# Mutating a nanobody against glutaredoxin 4

The target is glutaredoxin 4 from Haemophilus influenzae. Its site spans strands, neighboring loops and helices, mixing hydrophobic side chains with acidic ones.

Target sequence: METLDKIKKQISENPILIYMKGSPKLPSCGFPARASEALMHCKVPFGYVDILQHPDIRAELPTYANWPTFPQLWVEGELIGGCDIILEMYQAGELQTLLAEVAAKHA

Starting nanobody (VHH, 117 residues): EVQLVESGGGLVQPGGSLTLSCAASGFTISTYVMAWYRQAPGKKRELVAYIFPKGITAYMKSVKGRFTISRDNAKNSVYLQMNSLRAEDTAVYYCAARLPSTVEKYWGQGTLVTVSS

A model of the two together, with the target as the first chain:
């Protein structure tokens, strides 16, 4: 399966999906760690891909997404953003509301 | 020059409705995250709603079910339909735009909404 097909399948099959360096419980650095912590505090099921273990995805996802950095939060097939947008939405209570609705829709 | 120009604010009674418009120039909104913020007197500016390029929306809890954000990429404009208005909705409403890849926002000048009996 080509890398782009893997990416498309992951995004379509996971209503809430984060691509990140490391895992949500063991993030590889501090600023992405705050974003993954915010996502975990939303207390909804979500998928992740540790792009350090998937160099093909790490290489191709930025071009596919037109977004050069990680983490990348994908919700219902749309790129929501990276750390800054995730943290802003979380601090406003809006990330929690969005993700709860998406999780309930797919429960 | 990038500009966002809000319109549609005014005085309205509680329970009433208004539609705010935001016309963008100097850029094409189709790839931008568009948002409405508001700032009441003596309060911090707060995020009201966003709309993402492919149409995902998010709302602050106190407006969900009453407000609807929409975009019209052909008219390069964003709208906020505000229904069932309450006194606590009184604020200056600001349109904002950002690319998903940056933290920088472009801001409008704001439009005042007053909800008063």
């Amino acid at each position: 399966m080509e890398t782009l097909d893997k990416i498309k399948k992951q995004i379509s099959e996971n209503p809430i999906l984060i691509y990140m360096k490391g895992s949500p419980k063991l993030p590889s650095c501090g600023f992405p760690a705050r974003a993954s912590e915010a996502l975990m505090h939303c207390k909804v099921p979500f998928g992740y891909v540790d792009i350090l273990q998937h160099p093909d995805i790490r290489a191709e996802l930025p071009t596919y997404a037109n977004w050069p950095t990680f983490p990348q939060l994908w919700v219902e097939g749309e790129l929501i953003g990276g750390c800054d947008i995730i943290l802003e939405m979380y601090q406003a209570g809006e990330l929690q509301t969005l993700l709860a609705e998406v999780a309930a829709k797919h429960a | 020059e990038v500009q966002l120009v809000e319109s549609g604010g005014g005085l309205v009674q509680p329970g009433g409705s208004l539609t705010l418009s935001c016309a963008a120039s100097g850029f094409t909104i189709s790839t931008y995250v568009m948002a409405w913020y508001r700032q009441a007197p003596g309060k911090k500016r707060e995020l009201v709603a966003y709309i993402f390029p492919k149409g995902i929306t998010a709302y602050m809890k106190s407006v969900k079910g009453r407000f609807t954000i929409s975009r019209d990429n052909a008219k390069n404009s964003v709208y906020l339909q505000m229904n069932s208005l309450r006194a606590e909705d009184t604020a200056v409403y600001y349109c904002a735009a950002r690319l998903p890849s940056t933290v920088e926002k472009y801001w409008g000048q704001g439009t005042l909404v007053t909800v008063s009996s």

Numbering is sequential along each chain. Initially, the binder's CDR2 lies against target E78, I80, M89 and L98, while CDR3 reaches target W67, D84, I85 and E88. All structures and binding effects here are computed, and none has been tested experimentally.

## 1. S101Y

Binder S101, in CDR3, rests against target W67. Predicted binding for S101Y versus the start: equivalent. Tyrosine still meets only W67, and binder R98 loses its salt bridge to target E88. The larger side chain apparently offers no net gain, so serine stays.

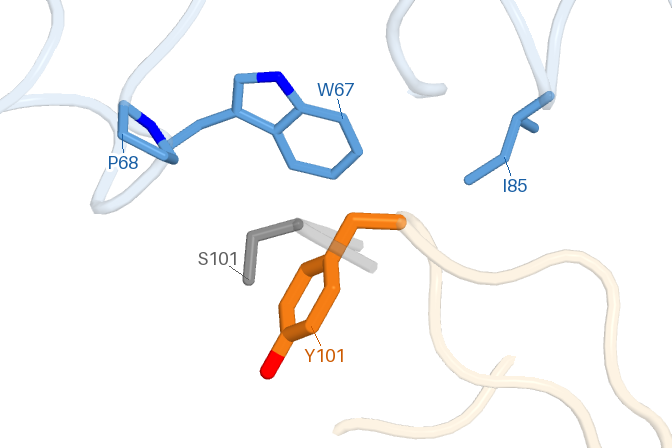
S101Y near target W67, P68 and I85, with the old side chain gray, the new one orange and target residues blue. Here and below, any dashes link polar atoms that lie close in one sampled model; a bond that most other predictions lack is treated as absent in the text.

## 2. P53S/V103T

Binder P53, in CDR2, grazes target E78, and V103, in CDR3, contacts target D84. According to the model, P53S/V103T leaves binding about unchanged. The candidate cannot be placed reliably, so contacts offer no explanation. Neither mutation is kept.

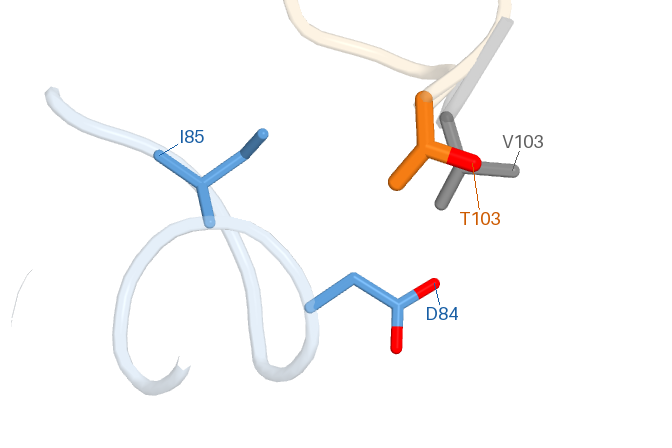
V103T beside target D84 and I85.

## 3. S101F

Binder S101 has target W67 as its only partner. The S101F variant is predicted to bind slightly more strongly. Phenylalanine adds target L79 and G81, although the R98 salt bridge again disappears. A ring without tyrosine's hydroxyl may settle more easily on this nonpolar patch. This becomes the best design so far.

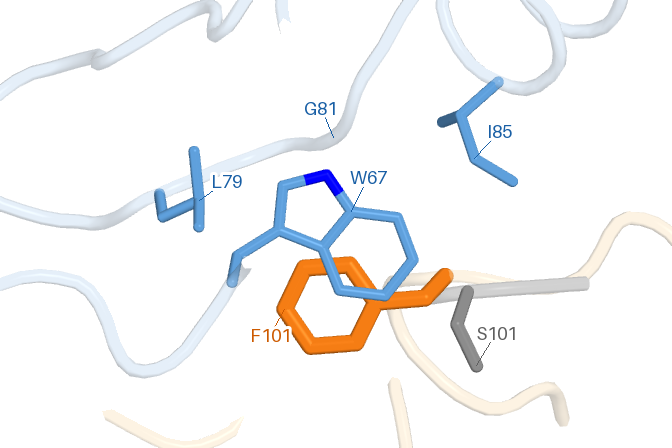
S101F with target W67, L79, G81 and I85, the old binder overlaid on the new pose.

## 4. K54R

Binder K54, in CDR2, lies against target E78 and makes a backbone hydrogen bond with it. In the model, K54R looks neither better nor worse than the best design so far. Arginine adds a hydrogen bond to the backbone of target G77, but binder F101 loses target L79, perhaps offsetting it. Lysine stays.

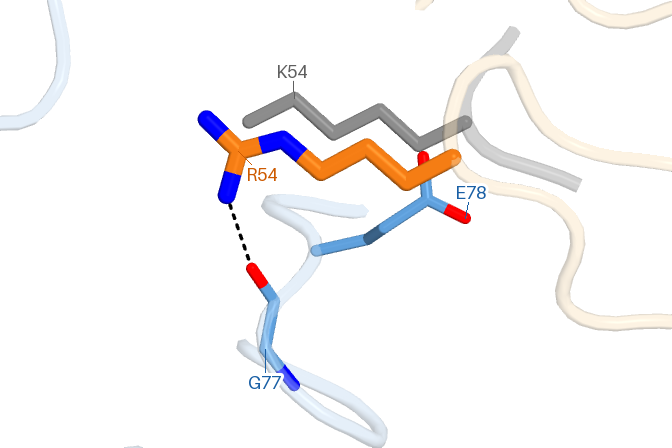
K54R beside target G77 and E78.

## 5. F52N/I56H

In CDR2, binder F52 covers target E78, I80 and L98, while I56 meets target V75, E76 and E78. Put simply, F52N/I56H is expected to make the binder stick far less tightly. No dependable pose emerges. More polar side chains plausibly disrupt hydrophobic packing, though neither mutation can be singled out. Both are dropped.

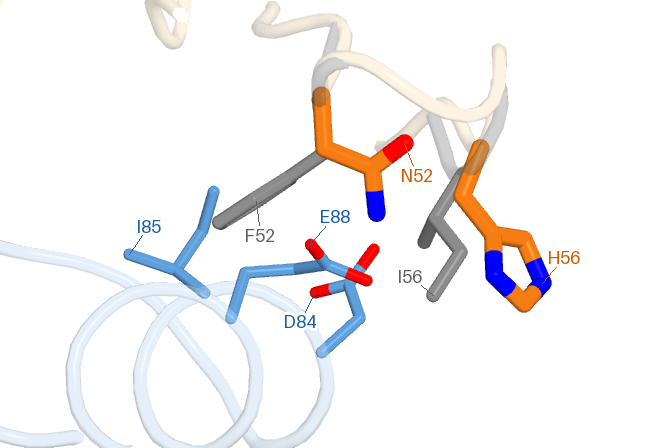
F52N/I56H with target D84, I85 and E88, the old binder overlaid on the new pose.

## 6. P100V

Binder P100, in CDR3, only brushes target I80, G81 and I85. Carrying P100V, the binder is predicted to bind better than the best design so far. Valine packs against target I80. Its branched hydrophobic side chain, or release from proline's backbone constraint, may improve the fit. P100V joins S101F.

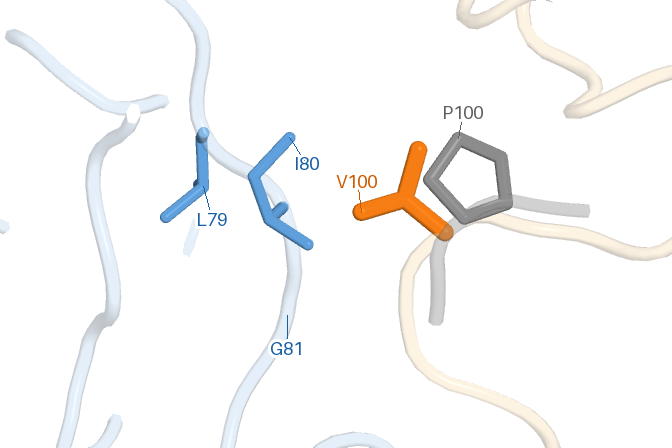
P100V beside target L79, I80 and G81.

## 7. A58Y/F101S

Binder A58, in CDR2, touches target L98, and F101 spans target W67, L79, G81 and G82. Predicted binding versus the best design so far: worse. Tyrosine adds target V102, serine keeps only W67, and binder Y37 loses a hydrogen bond to target E94. Crowding at 58, lost packing at 101 or both could be responsible. Neither is kept.

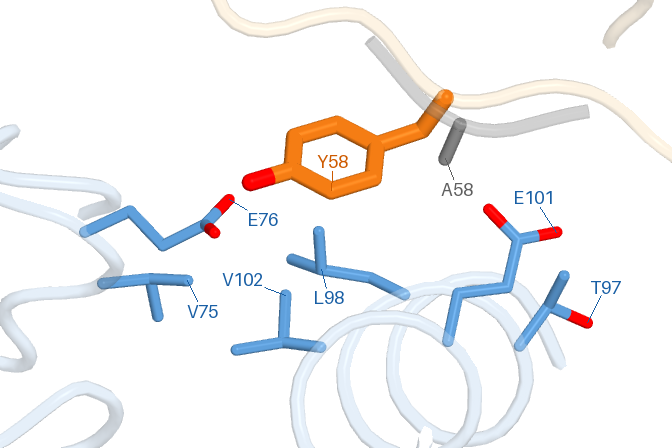
A58Y among target V75, E76, T97, L98, E101 and V102.

## 8. F52Y/P53K

Binder F52 contacts target E78 and I80, while P53 scarcely reaches E78. According to the model, F52Y/P53K decreases binding. Tyrosine keeps the same partners, and K53 makes a backbone hydrogen bond to E78. However, binder K64 loses its salt bridge to target E101, and binder F101 loses target L79 and G81, which may explain the decline. The pair is discarded.

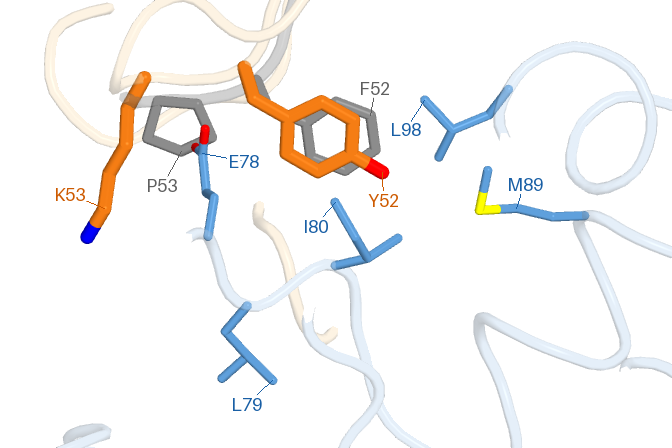
F52Y/P53K with target E78, L79, I80, M89 and L98.

## 9. F52K/A58W

Binder F52 sits on target E78 and I80, and binder A58 on target L98. The F52K/A58W variant is predicted to bind far less strongly. Its placement is uncertain, but a charge on hydrophobic surface and a bulky ring replacing alanine are both plausible liabilities. Neither carries forward.

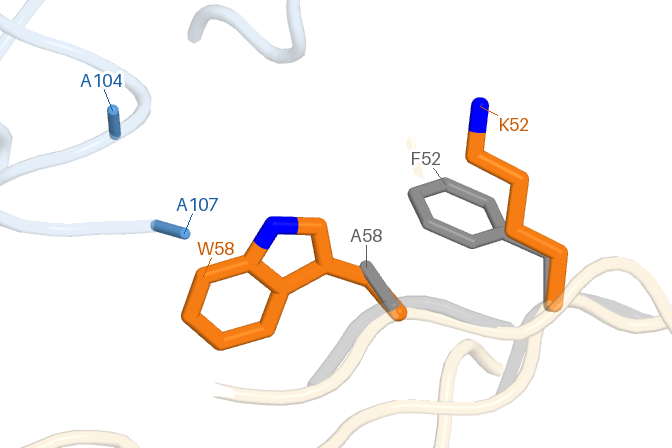
F52K/A58W with target A104 and A107, the old binder overlaid on the new pose.

## 10. Y50K/F101Q

Binder Y50, in CDR2, leans on target M89 and E94, while F101 covers the patch from target W67 to G82. In the model, Y50K/F101Q looks like a worse binder than the best design so far. Lysine forms a salt bridge with E94 but loses M89, glutamine retains only W67, and the pose shifts. The new charge pair seemingly cannot repay the lost packing. Both are dropped.

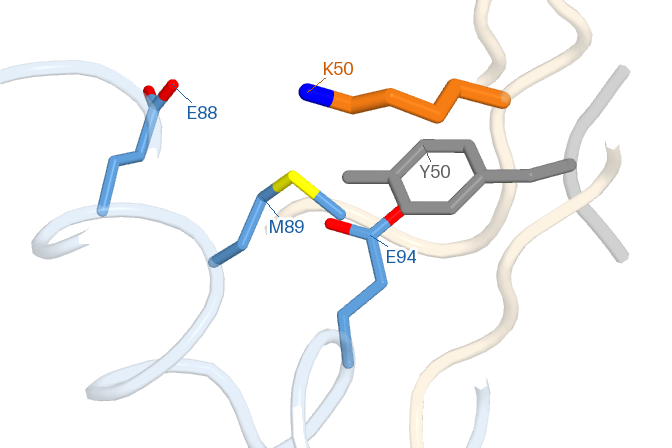
Y50K near target E88, M89 and E94.

## 11. P53G

Binder P53 makes marginal contact with target E78. With P53G, the binder is expected to stick about as before. Glycine gains a backbone hydrogen bond to E78, but its flexibility may cancel the benefit. Proline stays.

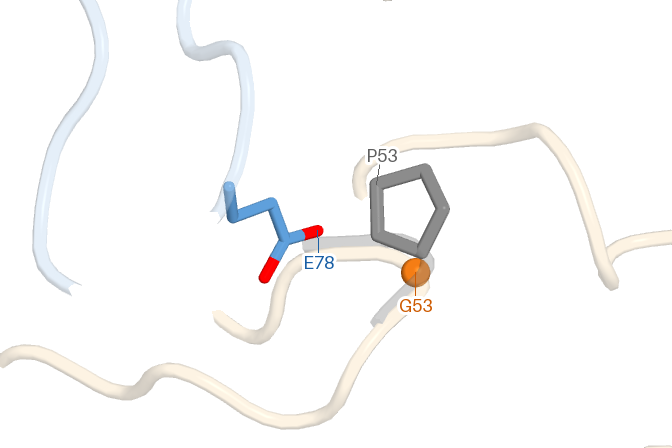
P53G beside target E78.

## 12. F101S

Binder F101 contacts target W67, L79, G81 and G82. Carrying F101S, the binder is predicted to bind like the best design so far. Serine keeps only W67, but gains elsewhere, including binder F52 against target L98, may compensate. This suggests that A58Y contributes to the decline in candidate 7. F101 stays.

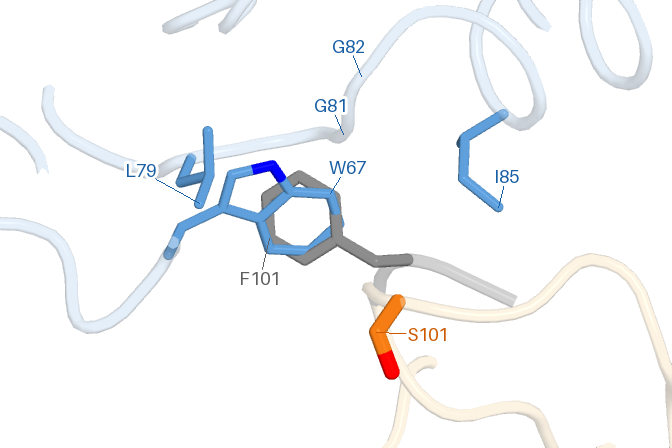
F101S with target W67, L79, G81, G82 and I85.

## 13. R98I/F101Q

In CDR3, binder R98 rests on target I85, and F101 on target W67, L79, G81 and G82. Predicted binding versus the best design so far: far worse. There is no trustworthy pose to inspect. Since losing the ring at 101 can be tolerated, removing a positive charge near acidic target residues is a suspect, but neither mutation is tested alone. Both are discarded.

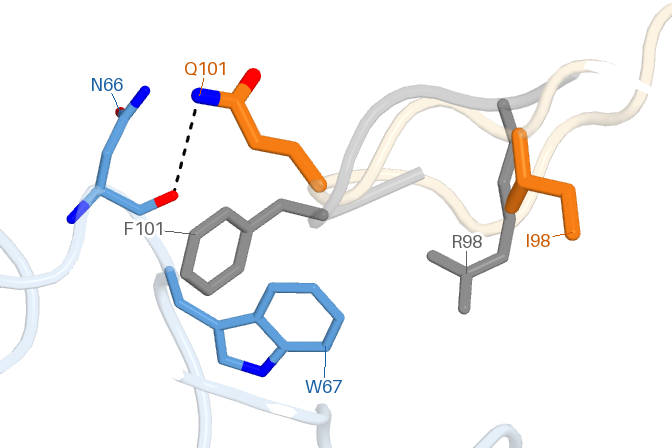
R98I/F101Q with target N66 and W67, the old binder overlaid on the new pose.

## 14. I56L/T102F

Binder I56 contacts target V75, E76 and E78, with a backbone hydrogen bond to E78. Binder T102, in CDR3, skims target I85. According to the model, I56L/T102F greatly increases binding. Leucine preserves isoleucine's contacts and adds target L98, while F102 reaches target W67. Hydrophobic packing likely improves in both places, though their shares are unknown. Both carry forward.

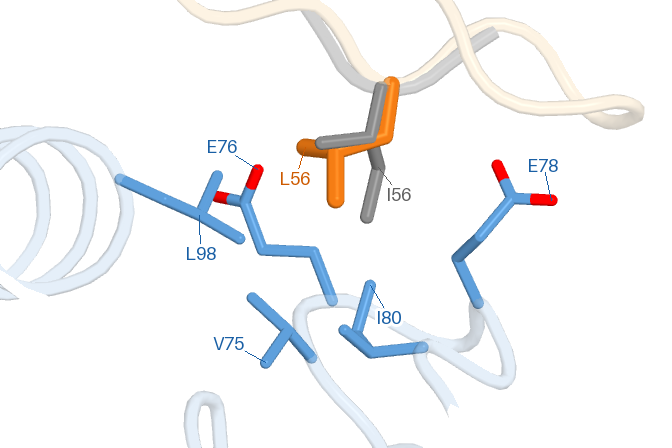
I56L among target V75, E76, E78, I80 and L98.

## 15. T31D/A58L

Binder T31, in CDR1, has no stable target contact, and A58 touches target L98. The T31D/A58L variant is predicted to bind more strongly. D31 remains without a steady partner, while L58 spreads across target E94, T97 and L98. Leucine's fit along this helix is a plausible cause, but a contribution from D31 cannot be excluded. Both are kept.

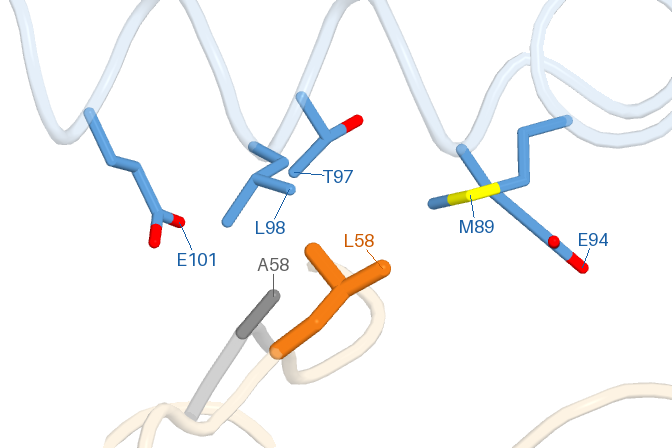
A58L with target M89, E94, T97, L98 and E101.

## 16. F101S

Binder F101 now touches target Q72 as well as W67, L79, G81 and G82. In the model, F101S looks like a worse binder than the best design so far. Serine retains only W67, binder V100 loses target I80, and binder G55 loses its backbone hydrogen bond to target E78. Unlike in candidate 12, no new contacts appear, which may be why the ring matters here. F101 stays.

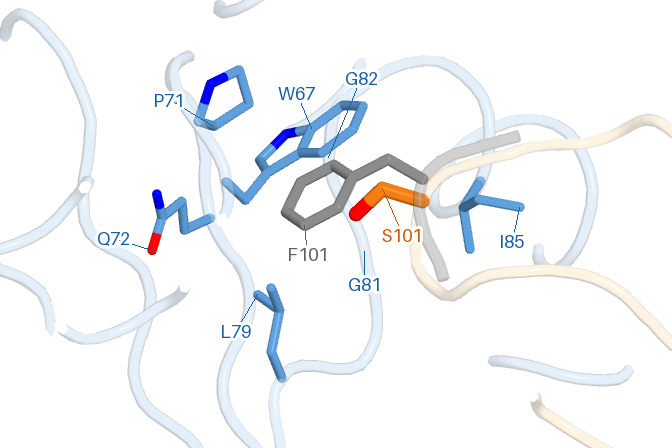
F101S among target W67, P71, Q72, L79, G81, G82 and I85.

## 17. V103S

Binder V103 lies against target D84 and E88. Put simply, V103S is expected to leave the binder sticking as before. Serine trades that packing for a hydrogen bond to E88, apparently an even exchange on this acidic surface. Valine stays.

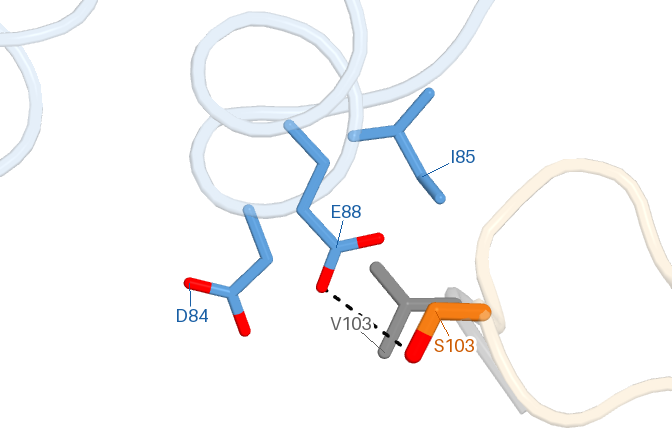
V103S beside target D84, I85 and E88.

## The resulting design

The best design overall is candidate 15, carrying T31D/I56L/A58L/P100V/S101F/T102F. It is predicted to bind far better than the start, and its interface is modeled with confidence.

Final sequence: EVQLVESGGGLVQPGGSLTLSCAASGFTISDYVMAWYRQAPGKKRELVAYIFPKGLTLYMKSVKGRFTISRDNAKNSVYLQMNSLRAEDTAVYYCAARLVFFVEKYWGQGTLVTVSS

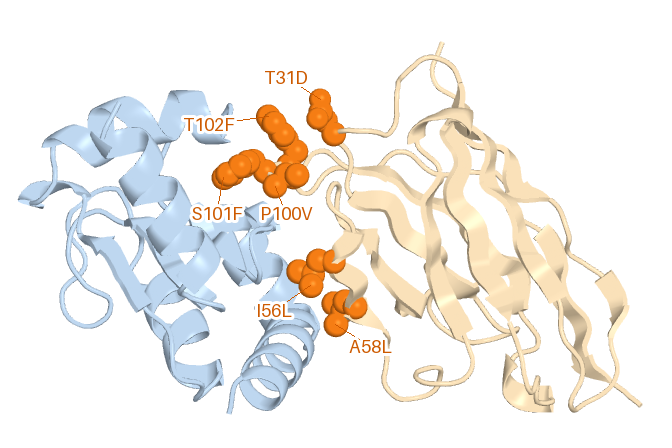
The final complex, with the target pale blue, the binder pale orange and side chains that differ from the start as orange spheres.

## What this target wants

The predictions favor hydrophobic coverage from two loops. In CDR2, that means F52 against target I80, leucine at 56 between target V75 and L98, and leucine at 58 along target E94, T97 and L98. In CDR3, it means valine at 100 on target L79 and I80, and phenylalanines at 101 and 102 against target W67. The benefit of F101 depends on the surrounding design, and L56, L58 and F102 are supported only by paired mutations.

Polar contacts frame this packing: binder residues 54 to 56 make backbone hydrogen bonds to target E78, Y50 hydrogen-bonds to target E94, and framework K64 pairs with target E101. Extra hydrogen bonds from binder positions 53, 54 or 103 bring no predicted gain.

On the evidence of paired mutations, the predictions disfavor polar or charged replacements for binder F52, histidine at 56, large aromatics at 58, lysine at 50 and isoleucine in place of R98.